Researcher: The target is a DUF3795 domain-containing protein from Bacillota: MSSKGFGYCGLACDYCQDNPNCVGCKKGGCPEKEACKNYQCCTSKNYKYCFECPDFPCEDSILHKLRIRTFCQYIQRYGEEDLKKHLEENCKKGIVYHYQNKHIGDYDQFDTENEIIEFIKNGRK

The starting minibinder is: SIQEVIDYVKAGKVKTVEEALYYAEILDRYLMMAIMGGSKDKAYISSLEEGKKLANRLQIKLRN

In silico complex, binder last:
């Protein structure tokens, strides 16, 4: 019943295959939290998400990845529940967030934020 | 070397989904290490990004 939710950066933790034992960074369970700028910044400033920062998106962080910052922007624009709903629908269609043992997936095939946002909402044609 | 991986991908020599995914992941990891480590070598970062995108698009193409 419990969801890992989304990381401060927008990582979809319920779909992340990199850290199967991780409970999510917002619960303090990320093993990389000491080195993660996004975690350190958000926790010190009491942000719920990186998009609350006036310097969003930070060039020298995981937000460099287009998928990551776009998911964060999506949450800012449409909310967590809308993103969760669409990810669940897309998963049922066979869309993969992370390929097995990889940090890339189907959401990483695009060049623009708008393409990713459209893909979130509509999935494959 | 990582430059050899970039060159191999750009030369179109990758033939299988498995190899393309492997290279896309390796290039993504090197890219993120460079970014989060504060690298100022913009040409290096750009090459990693281009190689990663090419390899990822290739694995998608080869699946279909």
């Amino acid at each position: 019943m419990s969801s890992k939710g989304f990381g401060y950066c927008g990582l979809a933790c319920d779909y992340c295959q990199d850290n199967p034992n991780c409970v999510g960074c917002k619960k303090g369970g990320c093993p990389e939290k000491e080195a993660c700028k996004n975690y350190q910044c958000c926790t010190s400033k009491n942000y719920k998400y990186c998009f609350e920062c006036p310097d969003f998106p930070c060039e020298d962080s995981i937000l460099h990845k287009l998928r990551i910052r776009t998911f964060c922007q999506y949450i800012q624009r449409y909310g967590e529940e809308d993103l969760k709903k669409h990810l669940e629908e897309n998963c049922k269609k066979g869309i993969v967030y992370h390929y097995q043992n990889k940090h890339i997936g189907d959401y990483d095939q695009f060049d623009t934020e708008n393409e990713i946002i459209e893909f979130i909402k509509n999935g494959r044609k | 070397s990582i430059q050899e991986v970039i060159d191999y991908v750009k030369a179109g020599k990758v033939k299988t989904v498995e190899e393309a995914l492997y290279y896309a992941e390796i290039l993504d990891r090197y890219l993120m290490m460079a970014i989060m480590g504060g690298s100022k070598d913009k040409a290096y970062i750009s090459s990693l990004e281009e190689g990663k995108k090419l390899a990822n698009r290739l694995q998608i193409k080869l699946r279909n």

Modeller: All structures and binding effects here are computed predictions, not measurements.

Researcher: Binder Ile35 rests against target Asp60 and His64, Met36 against target Ser61, and Ile60 against target Gln109. What's the likely effect of I35S+M36H+I60T?

Modeller: Likely a large loss in binding. No reliable bound arrangement emerges. Making these hydrophobic side chains polar may remove too much packing, though no single mutation can be blamed. The start remains the incumbent.

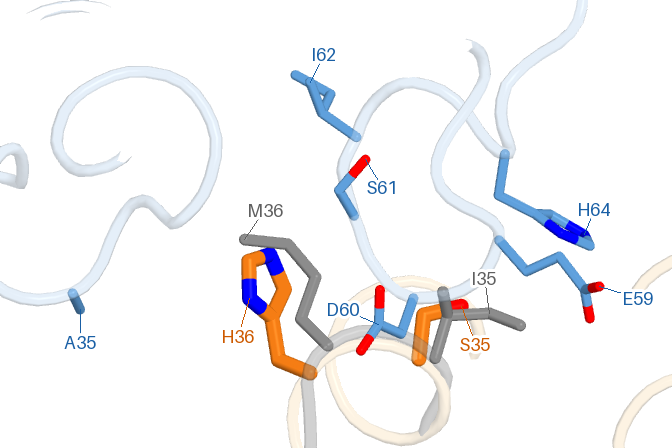
I35S+M36H overlaid on the earlier pose near target Asp60, Ser61 and His64, with old side chains gray, new ones orange and target residues blue. Here and below, any dashes link polar atoms that lie close in one sampled model; some don't hold up in repeat predictions, and the text doesn't count them.

Researcher: Binder Arg29 hydrogen-bonds to target His103, Gln59 to target Tyr99, and Ile35 touches target Asp60 and His64. With R29K+I35T+Q59V, does the binder become less sticky?

Modeller: Yes, it is predicted to be less sticky. Both hydrogen bonds disappear, although Val59 still touches target Tyr99, and Thr35 keeps only target His64. Any of these losses could contribute.

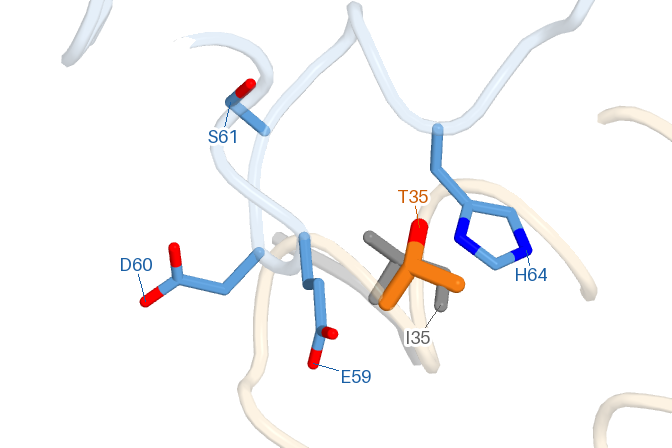
I35T beside target Asp60, Ser61 and His64.

Researcher: Binder Leu21 lies against target Tyr99, which Arg63 grazes, while Arg29 bonds to target His103. What's the effect of L21W+R29S+R63L on binding?

Modeller: Negative, and strongly so in the prediction. The variant cannot be placed with confidence, so there are no new contacts to explain the result.

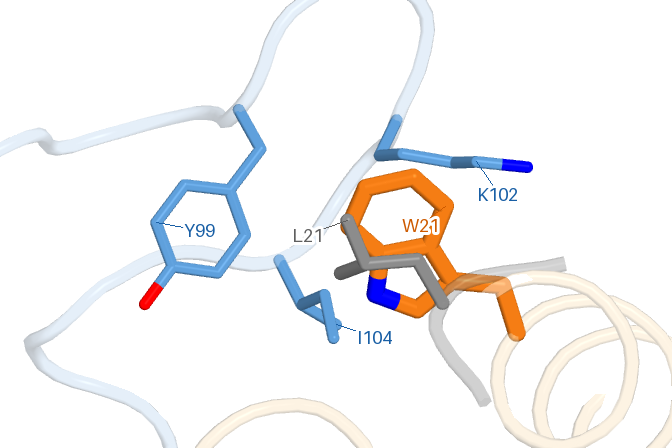
L21W beside target Tyr99, Lys102 and Ile104.

Researcher: Binder Glu49, on helix 3, hydrogen-bonds to target His64. Say what E49R does to the interaction.

Modeller: It loosens the modelled interaction. Arg49 only brushes that histidine, though binder Leu31 now leans on it. Unlike glutamate, an arginine side chain cannot accept a hydrogen bond, which may make it a poorer partner.

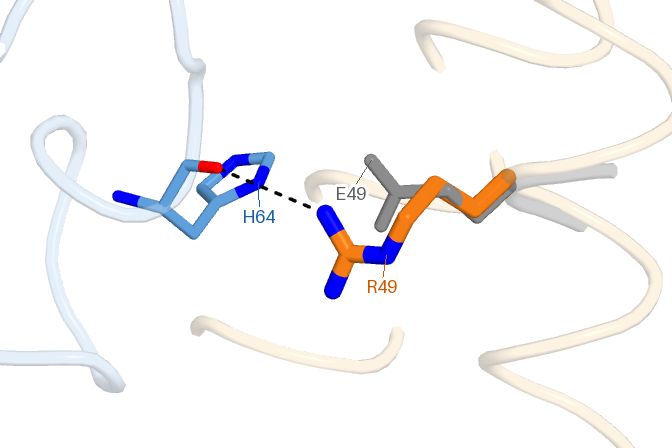
E49R beside target His64.

Researcher: Binder Leu21 touches target Tyr99, and Ala24 skims target Ile104. Binder Asp28 meets that isoleucine and forms a salt bridge with target Lys65. What's the likely effect of L21Y+A24H+D28I?

Modeller: Likely a large loss in binding, with no dependable pose. Isoleucine cannot make the salt bridge, and the new rings may crowd helix 2 against the target, but both explanations are conjecture.

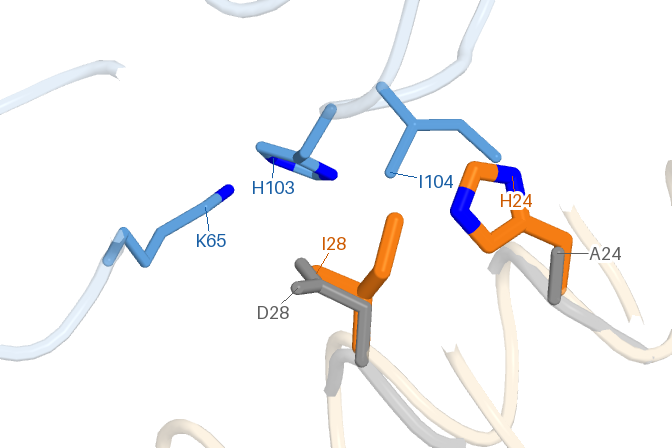
A24H+D28I overlaid on the earlier pose near target Lys65, His103 and Ile104.

Researcher: Binder Asn56, on helix 3, hydrogen-bonds to the backbone of target Asp108. With N56I, does the binder become less sticky?

Modeller: No, it is predicted to become stickier, and this variant is the new incumbent. Ile56 nestles against target Ile104, Asp108 and Gln109, suggesting that broad packing on this loop outweighs the hydrogen bond. Binder Met36 also reaches target Ile62, and Arg63 gains a salt bridge to target Asp106.

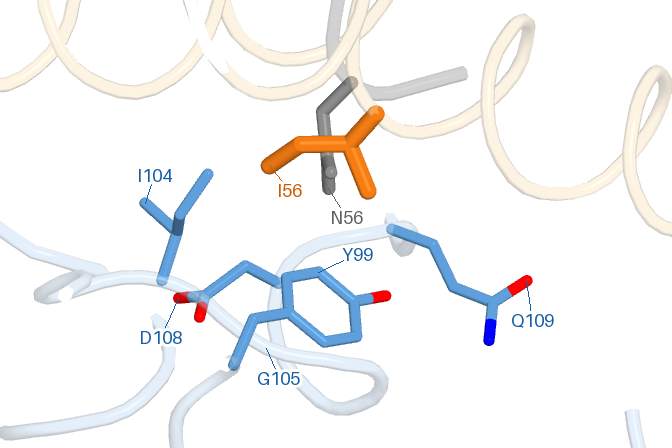
N56I beside target Ile104, Asp108 and Gln109.

Researcher: Binder Glu25 hydrogen-bonds to target His103, and Gln59 to target Tyr99. Binder Arg57 bonds to target Gln109's backbone and pairs with target Asp111. How does E25K+R57K+Q59V affect binding?

Modeller: Negatively, by a large computed margin. Those polar links all vanish. Lys25 bonds instead to target Gln100's backbone, while Lys57 and Val59 retain only packing. Placing a positive charge beside target Lys102 may add to the cost.

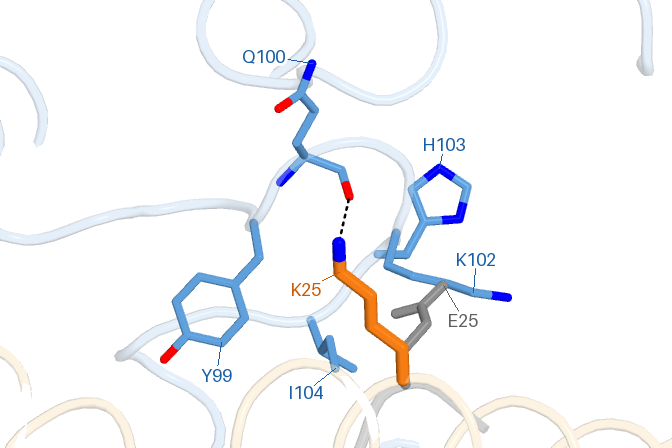
E25K beside target Gln100, Lys102 and His103.

Researcher: Binder Ile56 contacts target Ile104, Asp108 and Gln109. Say what I56T does to the interaction.

Modeller: It is expected to loosen it. Thr56 keeps target Asp108 and Gln109 but loses Ile104, and binder Arg29 ends up near the similarly charged target Lys65. Threonine is branched like isoleucine but smaller and polar, so nonpolar reach probably matters here.

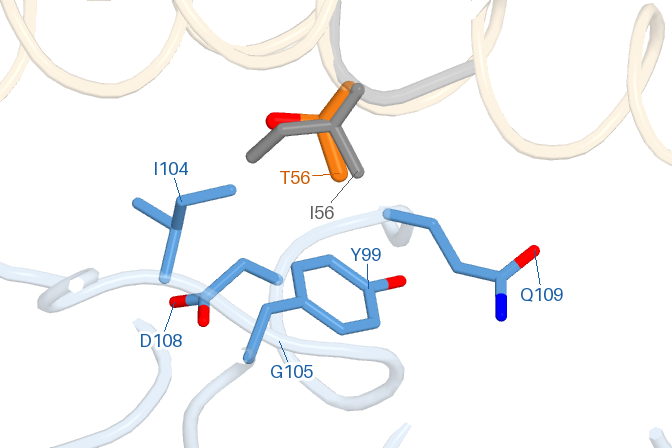
I56T beside target Ile104, Asp108 and Gln109.

Researcher: Binder Arg63, near the end of helix 3, forms a salt bridge with target Asp106. What's the likely effect of R63F?

Modeller: Likely a loss in binding. Phe63 finds no lasting partner, and binder Ile35 slips off target Ser61. The neutral ring apparently offers nothing to replace the charge pair.

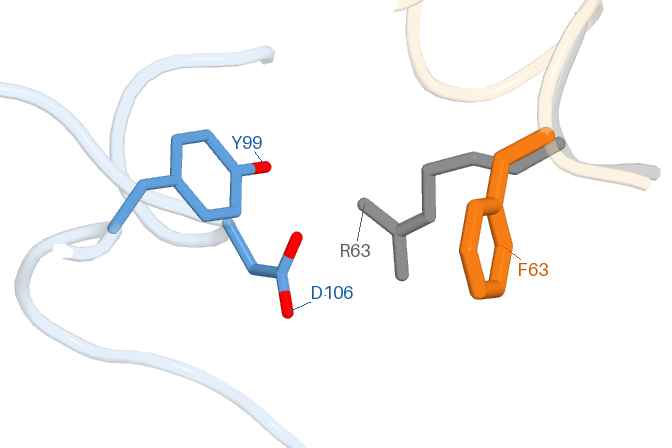
R63F beside target Tyr99 and Asp106.

Researcher: Binder Ile56 still sits against target Ile104, Asp108 and Gln109, and Arg63 pairs with target Asp106. Does I56K+R63M make the binder less sticky?

Modeller: Yes, far less sticky in the prediction. Lys56 bonds to target Gly105's backbone but leaves target Ile104, and Met63 makes no stable contact. The new bond seems poor compensation for losing both hydrophobic packing and a salt bridge.

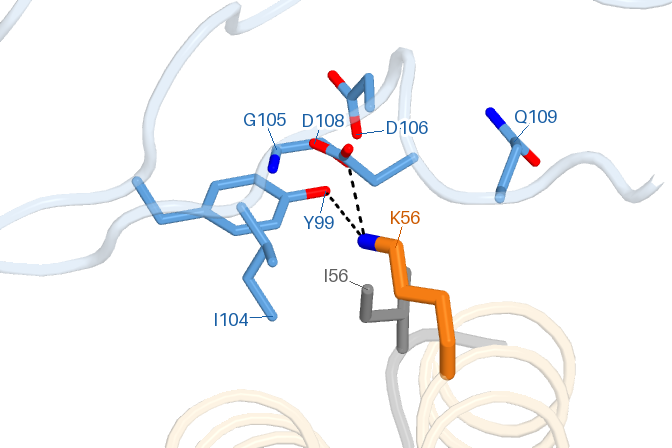
I56K beside target Ile104, Gly105, Asp108 and Gln109.

Researcher: Binder Ile60, on helix 3, leans on target Gln109. What's the effect of I60R on binding?

Modeller: Negative, with a large predicted drop. Yet Arg60 gains a salt bridge to target Asp106 and a hydrogen bond to target Gln109, so the contacts don't explain it. Stripping water from the charged group might cost more than those bonds return.

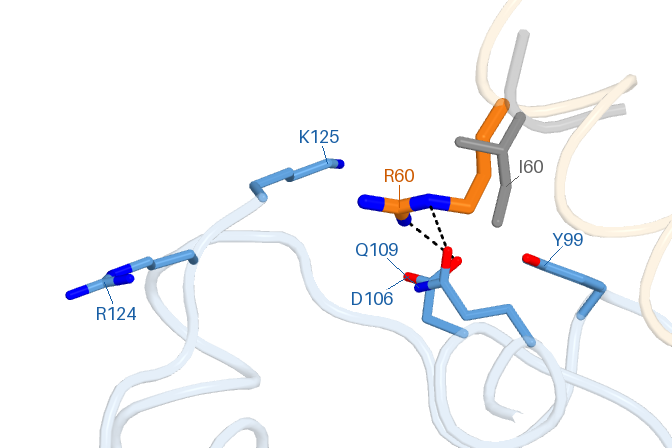
I60R beside target Tyr99, Asp106, Gln109 and Arg124.

Researcher: Binder Glu25 bonds to target His103, Met32 lies against target Ile62 and Lys65, and Arg63 pairs with target Asp106. Say what E25M+M32D+R63H does to the interaction.

Modeller: It greatly loosens the modelled interaction. Met25 keeps only target Lys102, and His63 has no steady partner. Asp32 exchanges its packing for a hydrogen bond to target His64 and a salt bridge to target Lys65, seemingly too little to offset the combined losses.

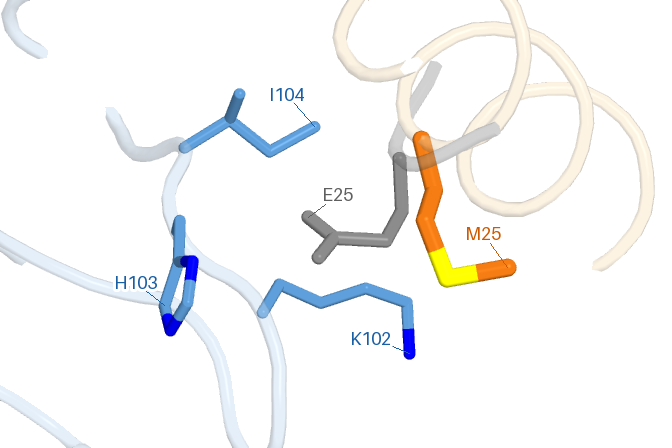
E25M beside target Lys102, His103 and Ile104.

Researcher: Binder Glu25 touches target Lys102 and hydrogen-bonds to both the backbone and side chain of target His103. What's the likely effect of E25M alone?

Modeller: Likely a loss in binding. Methionine stays against the lysine but gives up the histidine bonds, the probable cause. The drop is smaller than with M32D+R63H included, suggesting that pair does additional harm.

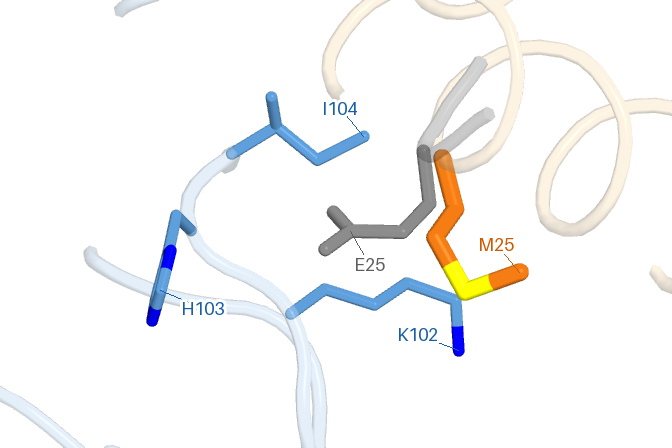
E25M near target Lys102, His103 and Ile104.

Researcher: Besides Glu25's bonds to target His103, binder Leu31 grazes target His64 and Ile60 meets target Gln109. Is the E25M+L31I+I60V variant less sticky than the incumbent?

Modeller: Yes, it is computed to be less sticky. Met25 again lacks those bonds, Ile31 remains marginal, and the shorter Val60 scarcely reaches the target. Helix 2 also loses packing against target Ser61 and Ile62. Since E25M alone is unfavorable, the other mutations' share is unclear.

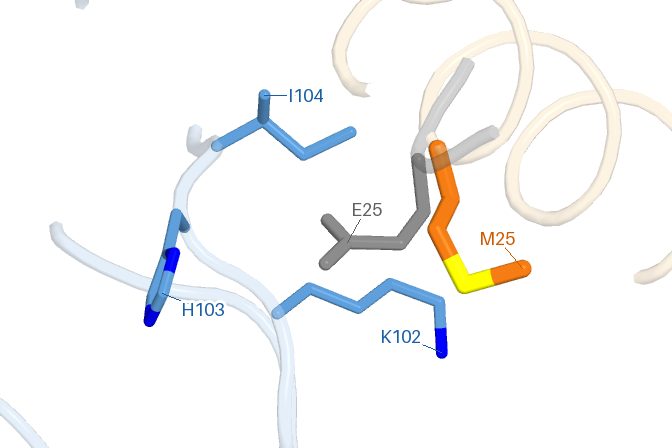
E25M with target Lys102, His103 and Ile104.

Researcher: Binder Ile45, on helix 3, only skims target His64. What's the effect of I45Q on binding?

Modeller: Neutral, as predicted, so the N56I variant stays the incumbent. Gln45 has no persistent contact, and binder Glu49 loses its bond to target His64. Position 45 looks peripheral, and that bond looks dispensable, so the E49R penalty may owe more to arginine's charge or bulk.

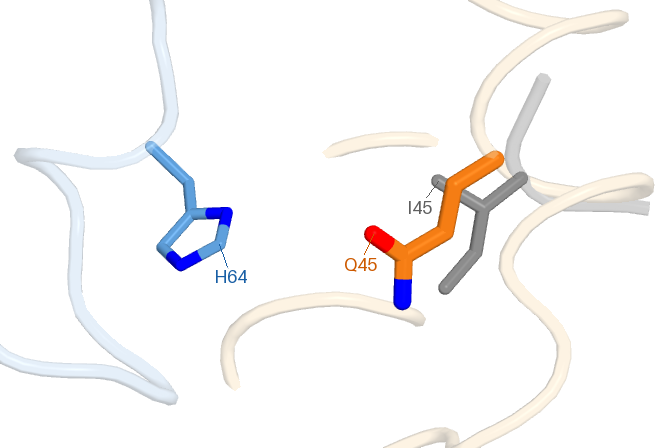
I45Q beside target His64.

Researcher: On the incumbent's helix 2, Ile35 touches target Asp60, Ser61 and His64, and Met36 touches target Ser61 and Ile62. Say what I35V+M36L does to the interaction.

Modeller: It tightens the predicted interaction, and both mutations join N56I in the incumbent. Val35 keeps target Asp60 and His64, Leu36 keeps target Ser61, and binder Met32 loses target Ile62. Thinner contacts don't explain a gain. Perhaps these compact hydrophobic residues settle more easily, but neither is tested alone.

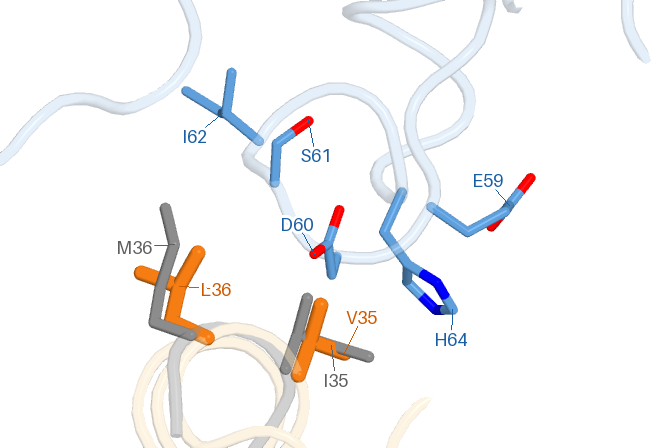
I35V+M36L beside target Asp60, Ser61, Ile62 and His64.

Researcher: Binder Glu25 still touches target Lys102 and bonds to target His103, while Ile60 rests on target Gln109. What's the likely effect of E25D+I60V?

Modeller: Likely a loss in binding. Asp25 retains the lysine contact without the histidine bonds, and Val60 makes only glancing contacts. Both side chains may fall short of their former partners, despite a new bond from binder Arg29 to target Asn101's backbone.

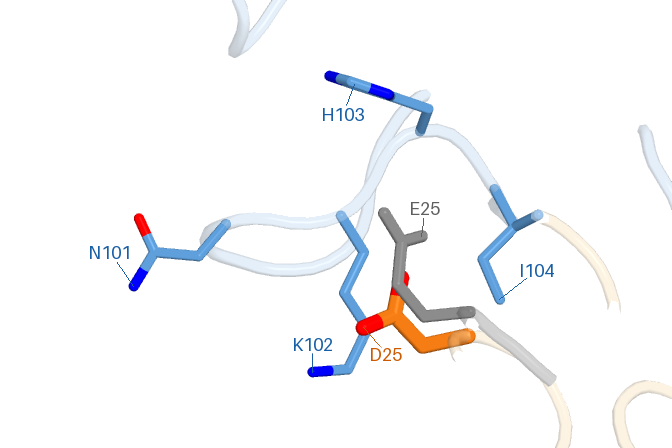
E25D beside target Asn101, Lys102 and His103.

Researcher: Binder Glu25 holds target Lys102 and His103, Leu31 now rests on target His64, and Gln59 hydrogen-bonds to target Tyr99. With E25D+L31Y+Q59Y, does the binder become less sticky?

Modeller: No, it is predicted to become stickier, and the incumbent takes all three mutations. Tyr31 lies against target His64 and Lys65, hydrogen-bonding to both backbones and the histidine ring. Asp25 trades target His103 for a salt bridge with target Lys102, and Tyr59 rests on target Tyr99 without the former bond. Binder Val35 loses target Asp60, and Glu49 its bond to target His64. The ring and hydroxyl of Tyr31 could plausibly outweigh these losses, but no variant isolates it.

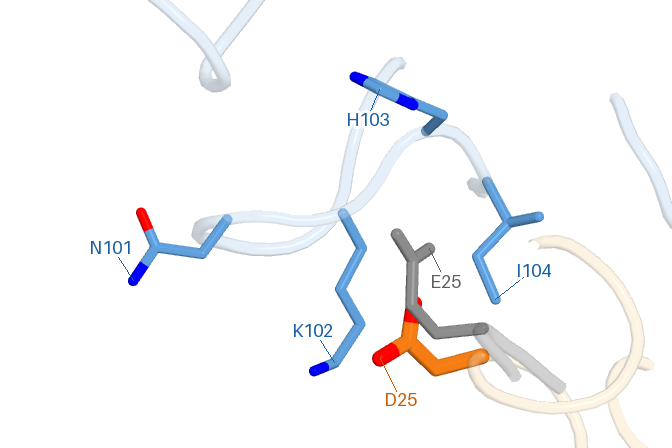
E25D beside target Lys102, His103 and Ile104.

Researcher: Which design is best overall?

Modeller: The one carrying E25D+L31Y+I35V+M36L+N56I+Q59Y, predicted to bind far better than the start, with a confidently modelled interface: SIQEVIDYVKAGKVKTVEEALYYADILDRYYMMAVLGGSKDKAYISSLEEGKKLAIRLYIKLRN

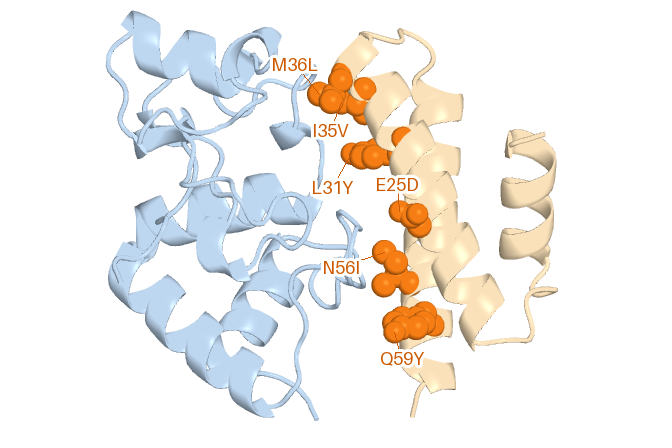
The final complex, with the target pale blue, the binder pale orange and side chains that differ from the start as orange spheres.

Researcher: What does this target want from a binder?

Modeller: On binder helix 3, the predictions favor hydrophobic packing flanked by positive charges. Ile56, the clearest individual gain, reaches target Ile104, and Ile60 covers target Gln109. Binder Lys53 and Arg57 pair with target Asp111, and Arg63 with target Asp106.

On helix 2, they favor acids at 25 and 28 facing target Lys102 and Lys65, and nonpolar residues at 21, 32, 35 and 36 against target Tyr99, Ile62, His64 and Ser61. Tyrosines at binder 31 and 59 are favored as a set with Asp25.

They disfavor threonine or lysine at binder 56, arginine at 49 or 60, methionine at 25 and phenylalanine at 63. Above all, they caution against trading a well-seated hydrophobic side chain for a charged one merely to gain a polar bond.